Mutating a nanobody against ribosomal protein uL18c

The target is large ribosomal subunit protein uL18c from Florideophyceae, possibly a single domain of it: MRNKIKGTSVRPRFYVFRSNKHIYAQIIDDTNNTVLTSSSSISQDIKINYKVKLYGNCKISKVIGCDIANKALKKGITQVVFDRGHKLYHGRIKALAEAAREQGIKF

The starting binder is a nanobody: EVQLVESGGGLVQTGDSLRLSCAASGSGSSFSMLAWFRQAPGKQRELVARVTSSGSELYADFAKVRFTISRDTAKQTVYLQMSSLRPEDTAVYYCAVSDSRDFYWGQGTQVTVSS

Backbone model:
Amino acid sequence: MRNKIKGTSVRPRFYVFRSNKHIYAQIIDDTNNTVLTSSSSISQDIKINYKVKLYGNCKISKVIGCDIANKALKKGITQVVFDRGHKLYHGRIKALAEAAREQGIKF
Amino acid sequence: EVQLVESGGGLVQTGDSLRLSCAASGSGSSFSMLAWFRQAPGKQRELVARVTSSGSELYADFAKVRFTISRDTAKQTVYLQMSSLRPEDTAVYYCAVSDSRDFYWGQGTQVTVSS
């Protein structure tokens, strides 16, 4: 995709990316080049709070989806533009996104 | 179209309590989230509290101890019980709901807390 998905201050970009073992999410204001908040399966806070095996499977993907959405809401961010990069919308990416929607953000 | 009507705001003294109500009507009766936000003059809108259809509650740090969100599913109404009010709680309080299509805002109700 030659034209990259961009977010604004009002509707920031919800970027999700994954490795073989971990999954990451960021809320990004592309107009100010600022990461507004983030969540990942590597994070010590996620490991402490959830007491589950912290690999990038679908179970942890739901945890990360909830976490990033709640952090965004606390900052007043209610609408975002979803950016899955070149990955398909299924599996871990889908699990994360659907969990985020359940917390109340729209994309 | 979804319509939200907030009520219960007003002028109160430091230490008082208020209960805000927001009645939702329209085609969006299946809301996934109901919430309260606030905006003080010259400040950005910030979350106060949110409740999901599954009953999960989220509070801003300033609200965790002093405020309680609740919903009445039968009336499609969300409430915010505010206690121990402070002058810094002075703001317009907005009801918000979301469904599968969109995010909807009320017009706001003013809460003013005098010292």
């Amino acid at each position: 995709m030659r034209n990259k998905i961009k977010g604004t201050s009002v509707r920031p970009r919800f970027y999700v990316f994954r490795s073989n073992k971990h999954i990451y999410a960021q809320i990004i204001d592309d107009t100010n080049n600022t990461v507004l908040t983030s969540s990942s399966s590597i994070s010590q806070d996620i490991k402490i709070n959830y007491k589950v095996k912290l690999y990038g499977n679908c179970k942890i993907s739901k945890v990360i989806g909830c976490d990033i959405a709640n952090k965004a809401l606390k900052k007043g961010i209610t609408q975002v533009v979803f950016d899955r990069g070149h990955k398909l919308y299924h599996g871990r990416i889908k699990a994360l996104a659907e969990a985020a929607r359940e917390q109340g953000i729209k994309f | 179209e979804v319509q939200l009507v907030e009520s219960g705001g007003g002028l109160v003294q430091t230490g008082d309590s208020l209960r805000l109500s927001c009645a939702a009507s329209g085609s969006g009766s299946s809301f996934s989230m109901l919430a309260w936000f606030r905006q003080a003059p010259g400040k950005q809108r910030e979350l106060v509290a949110r409740v999901t259809s599954s009953g999960s509650e989220l509070y801003a740090d300033f609200a965790k101890v002093r405020f309680t969100i609740s919903r009445d599913t039968a009336k499609q109404t969300v409430y915010l019980q505010m206690s121990s009010l402070r002058p810094e709680d002075t703001a317009v309080y907005y009801c918000a709901v979301s469904d599968s299509r969109d995010f909807y805002w009320g017009q706001g109700t003013q809460v003013t807390v005098s010292s």

The site spans target residues N70, L73, K74, E102 and Q103, which lie in helices, and T78, G104 and K106, which lie in loops. The nanobody meets it with both its CDR loops and its framework. Numbering runs sequentially along each chain rather than following an antibody scheme. Every structure here is computed, and every outcome is inferred from those models rather than measured. Each mutant is compared with the parent, meaning the best design up to that point.

1. Problem: Binder S32, in CDR1, grazes target E102. What does S32T do by adding a methyl group? Solution: The mutation is predicted to be harmless, with no advantage either, and the parent stays. T32 holds no lasting contact with the target, so the serine's faint touch probably counts for little.

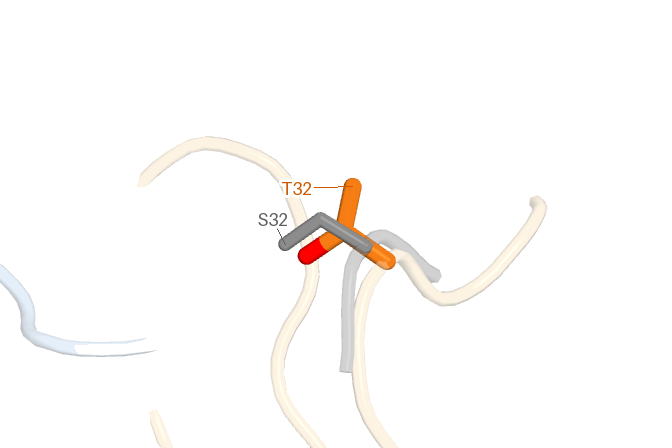
S32T, with the old side chain in gray and the new one in orange; target residues are blue in close-ups, but none is near enough to appear here. Throughout, dashed lines are the polar contacts of just the one model drawn; the description keeps to bonds found in a majority of the models.

2. Problem: Binder L34, also in CDR1, has no regular contact with the target. How does L34K, which trades a hydrophobic side chain for a positive one, fare? Solution: The prediction is essentially unchanged, so L34 remains. The lysine finds no target partner either, which likely explains why so different a side chain matters so little to the modelled interface.

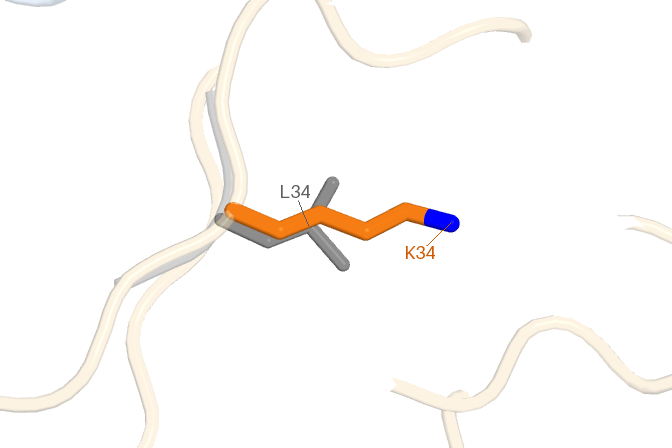
L34K, with no target residue close enough to draw.

3. Problem: Binder S56, in CDR2, lightly brushes target Q103. What follows from the much larger side chain of S56Y? Solution: A predicted loss, and the mutation is dropped. Y56 settles against nothing on the target. The ring may fit poorly at this edge of the interface, though the contacts give no clear cause.

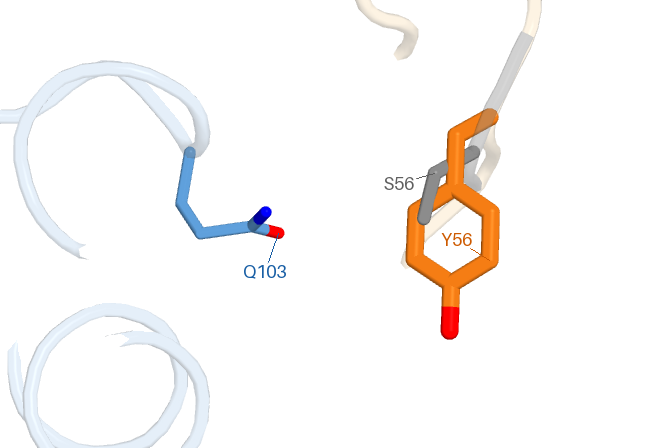
S56Y beside target Q103.

4. Problem: Binder T52, in CDR2, rests against target Q103. What happens when T52K puts a long, positive side chain there? Solution: This is a predicted gain, and the mutant becomes the parent. K52 forms a salt bridge with target E102, while binder R50 gives up its hydrogen bonds to target N70 and the backbone of target Q103. Lysine has the reach and charge to pair with the glutamate, which plausibly outweighs the lost bonds.

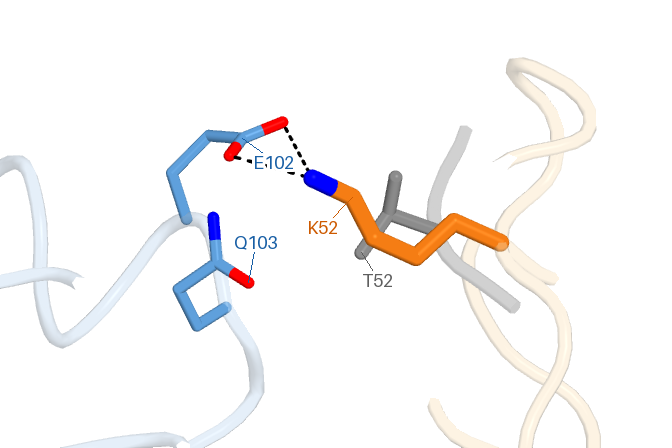
T52K with target E102 and Q103.

5. Problem: Binder F31, in CDR1, makes no consistent contact with the target. Does F31I, which replaces its ring with a branched aliphatic group, change the picture? Solution: The swap is predicted to be neutral and is not kept. I31 also stays clear of the target, suggesting that the interface does not depend on this side chain.

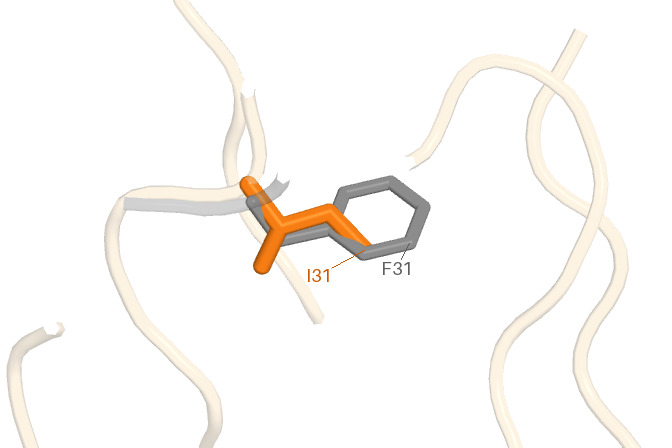
F31I, with no target residue near enough to show.

6. Problem: Binder D102, in CDR3, only skims target K106. What comes of D102E, which keeps the charge and adds a methylene group? Solution: It is predicted to be helpful, and binder E102 joins K52 in the parent. The glutamate still only skims target K106, with no new salt bridge, so the contacts do not explain the result. The longer side chain may suit the loop better.

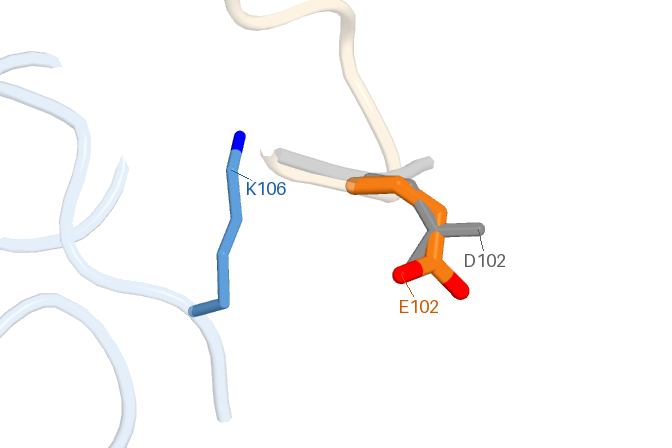
Binder mutation D102E near target K106.

7. Problem: Binder F103, in CDR3, lies against target T78 and K106. What is the effect of the hydroxyl added by F103Y? Solution: The models give a predicted gain, and Y103 is carried forward. It keeps both contacts, extends onto target G104 and hydrogen bonds to that glycine's backbone. Binder L58 also picks up packing against target L73. Tyrosine likely suits this spot because it preserves the ring's broad surface while offering a polar partner to the target's main chain.

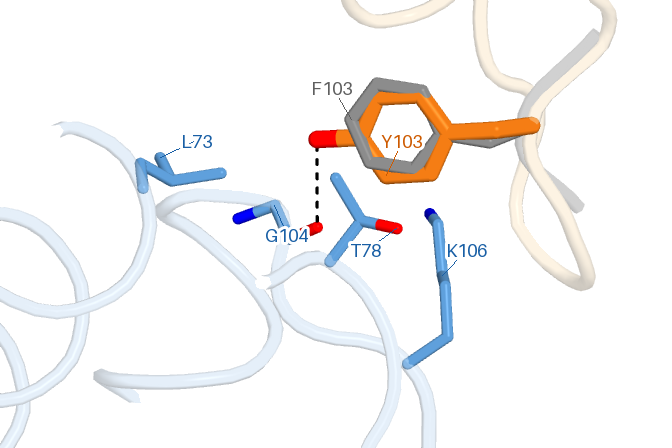
Binder mutation F103Y with target L73, T78, G104 and K106.

8. Problem: Binder E102 makes only glancing contact with target K106. What if E102Q removes its charge while keeping its length? Solution: The change is predicted to be harmless but no improvement, so the glutamate stays. Q102 touches target K106 just as lightly. Since glutamine matches glutamate and glutamate beats aspartate, length seems more relevant here than charge.

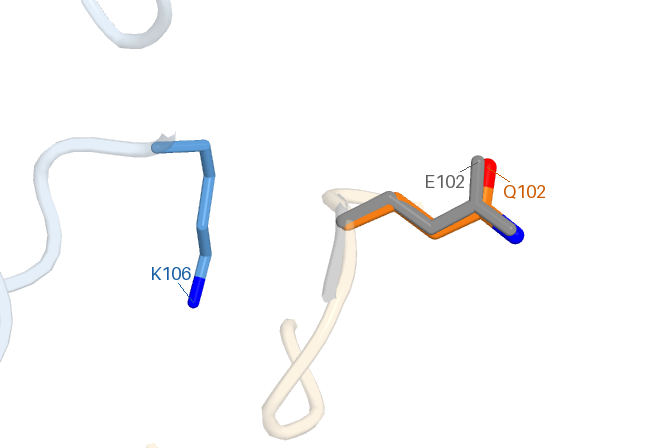
Binder mutation E102Q near target K106.

9. Problem: Binder R50, in CDR2, now sits at the fringe of target N70, L73 and Q103. How does R50Y perform? Solution: It is predicted to be harmful, and R50 is retained. Yet Y50 hydrogen bonds to target N70 and Q103 and leans on target L73, while binder K52 gains a hydrogen bond to the backbone of target E102. Against that, binder L58 loses its packing with target L73. The tyrosine may displace a more useful contact, so added hydrogen bonds need not mean stronger predicted binding.

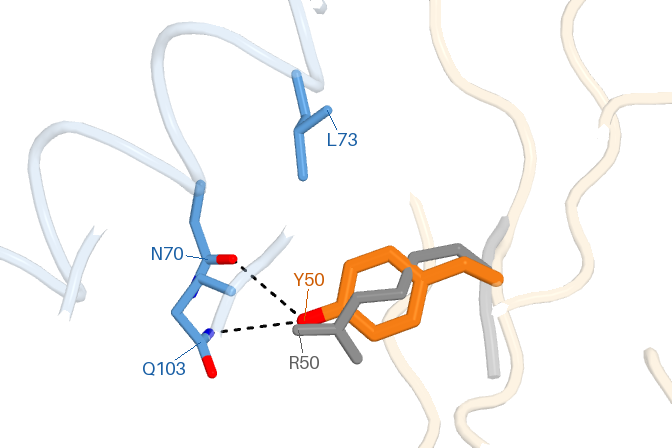
R50Y with target N70, L73 and Q103.

10. Problem: Binder D99, in CDR3, hydrogen bonds through its backbone to target K106. What does lengthening its side chain with D99E do? Solution: The result is a predicted loss, leaving the parent as it is. E99 has no stable contact with the target. Instead, target K106 hydrogen bonds to binder S98 and to the backbone of binder S100. Aspartate may support a loop shape that presents the backbone well, and the replacement bonds apparently do not compensate.

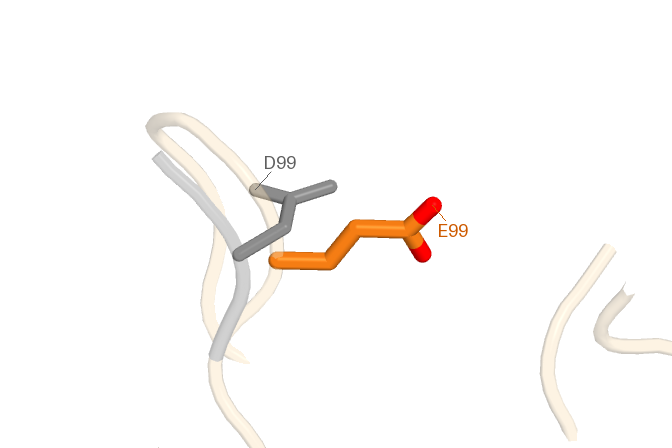
D99E, with no target residue within drawing range.

11. Problem: Binder Y103 covers target T78, G104 and K106 and bonds to the G104 backbone. How does the small, branched side chain of Y103V compare? Solution: It brings a large predicted loss and is discarded. V103 still meets target T78 and K106, but both interactions with G104 vanish. Binder K52 comes to rest on target Q103, and a salt bridge between binder framework residue D61 and target K74 is lost. Valine is probably too short to span the patch, and the wider changes suggest that the nanobody shifts.

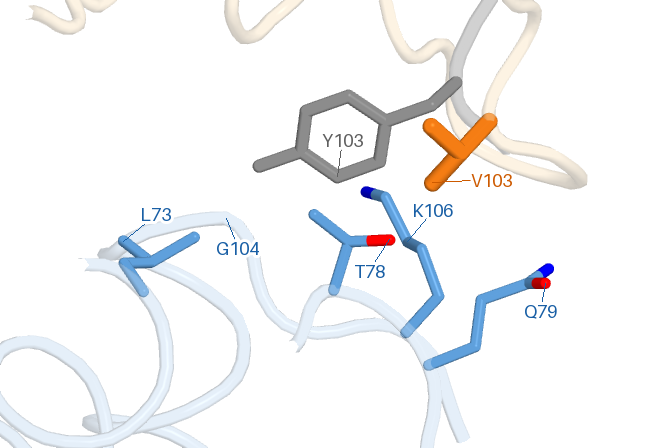
Binder mutation Y103V with target L73, T78, Q79, G104 and K106.

12. Problem: Binder Y59, in CDR2, just reaches target K74. What does the smaller ring of Y59H do? Solution: Little changes in the prediction, and Y59 stays. H59 makes the same marginal contact, so either ring seems acceptable in this peripheral position.

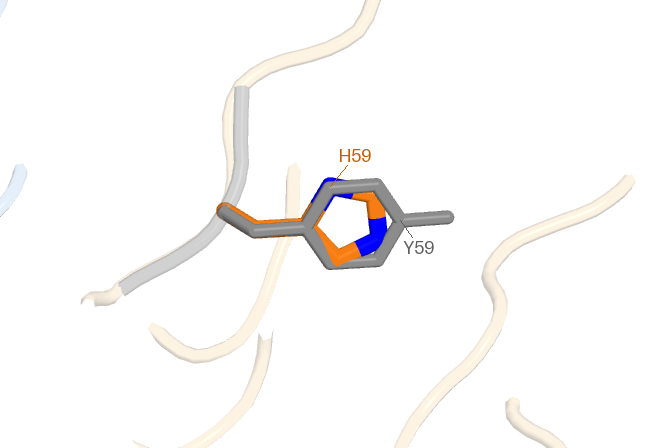
Y59H, with no target residue close enough to be included.

13. Problem: Binder Y103 spans target T78, G104 and K106, with a hydrogen bond to the G104 backbone. What happens with Y103L, whose side chain is longer than valine's? Solution: This is predicted to be very harmful, so the tyrosine remains. L103 contacts only target T78. With both aliphatic replacements far behind and phenylalanine also trailing tyrosine, the position appears to need a flat ring and to benefit further from the hydroxyl.

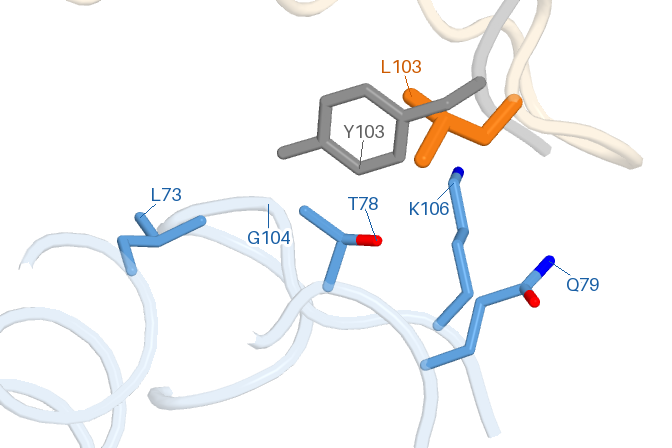
Binder mutation Y103L with target L73, T78, Q79, G104 and K106.

14. Problem: Binder L58, in CDR2, nestles against target N70, L73 and K74 on a helix. What is the effect of enlarging it with L58W? Solution: The predicted loss is large, and L58 is kept. W58 retains only target K74. That lysine also loses its packing with binder L47 and its salt bridge with binder D61, and it is no longer near the similarly charged binder K64. The indole is probably too bulky for this spot and unsettles the neighboring framework contacts.

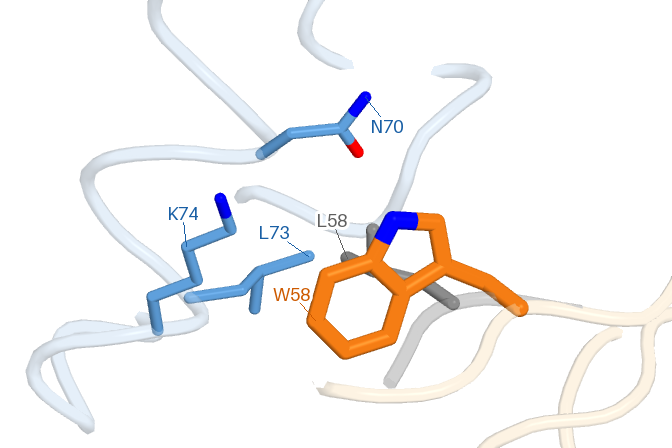
L58W with target N70, L73 and K74.

15. Problem: With binder L58 seated on target N70, L73 and K74, what does shortening it through L58V do? Solution: This mutant is a predicted loss, though a smaller one than with tryptophan, and the parent stands. V58 merely brushes target N70 and K74 and misses L73. Target K74 again parts from binder D61 and K64. Valine is hydrophobic but seems to lack the reach to sit against the helix.

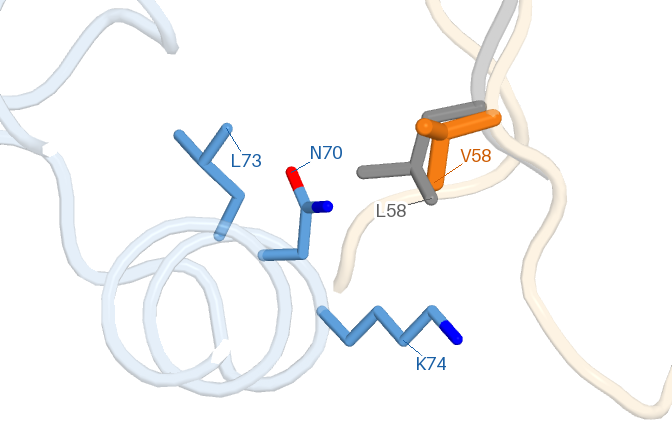
L58V with target N70, L73 and K74.

16. Problem: How does L58A fare, leaving a methyl group where binder L58 meets target N70, L73 and K74? Solution: It is predicted to be strongly harmful and is not adopted. A58 keeps no dependable contact with the target. The predicted penalty grows from valine to alanine, and tryptophan also does badly, which points to a space that fits leucine's size and shape.

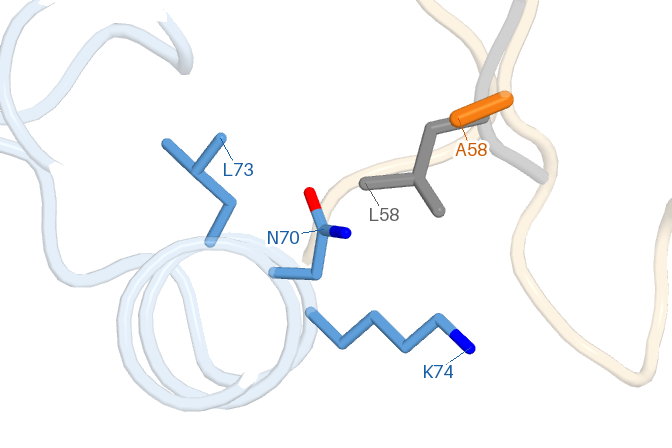
L58A with target N70, L73 and K74.

The best design overall carries T52K+D102E+F103Y. It is a large predicted gain over the start, and its interface is modelled with confidence.

Its sequence is: EVQLVESGGGLVQTGDSLRLSCAASGSGSSFSMLAWFRQAPGKQRELVARVKSSGSELYADFAKVRFTISRDTAKQTVYLQMSSLRPEDTAVYYCAVSDSREYYWGQGTQVTVSS

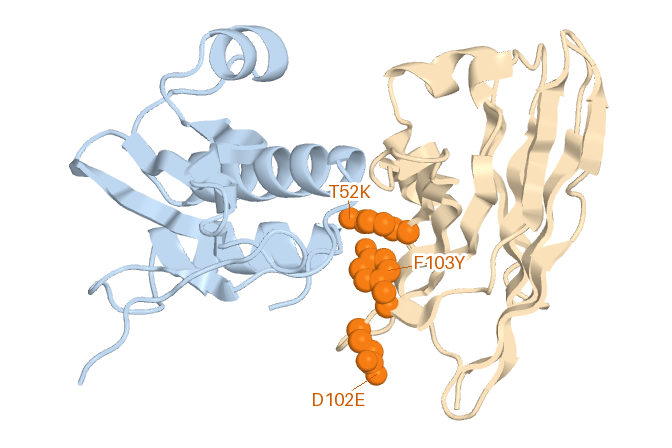
The whole final complex, with the target in pale blue, the binder in pale orange and the side chains that differ from the start as orange spheres.

What does this target want from a binder? The predictions favor a close fit at two patches. At target T78, G104 and K106, they favor tyrosine at binder position 103, with its ring across the surface and a hydrogen bond to the G104 backbone. They also favor aspartate at binder 99, whose backbone bonds to target K106. At target N70, L73 and K74, they favor leucine at binder 58.

Other binder residues complete the modelled interface, although their side chains are untested. M33 meets target G104, F37 lies against target G76 and T78, and W105 rests on target T78. R45 bonds to the backbone of target G76. L47 sits against target L73 and K74 and shares a backbone hydrogen bond with K74, which also pairs with binder D61 despite the nearby positive charge of binder K64.

At the edges, the predictions prefer lysine to threonine at binder 52, although its salt bridge to target E102 is not evident in the final model. Glutamate or glutamine serves at binder 102, and binder positions 31, 32, 34 and 59 tolerate the one substitution tried at each. The choices to avoid on the binder, by these predictions, are valine or leucine at 103, much larger or smaller side chains at 58, glutamate at 99, and tyrosine at 50 or 56.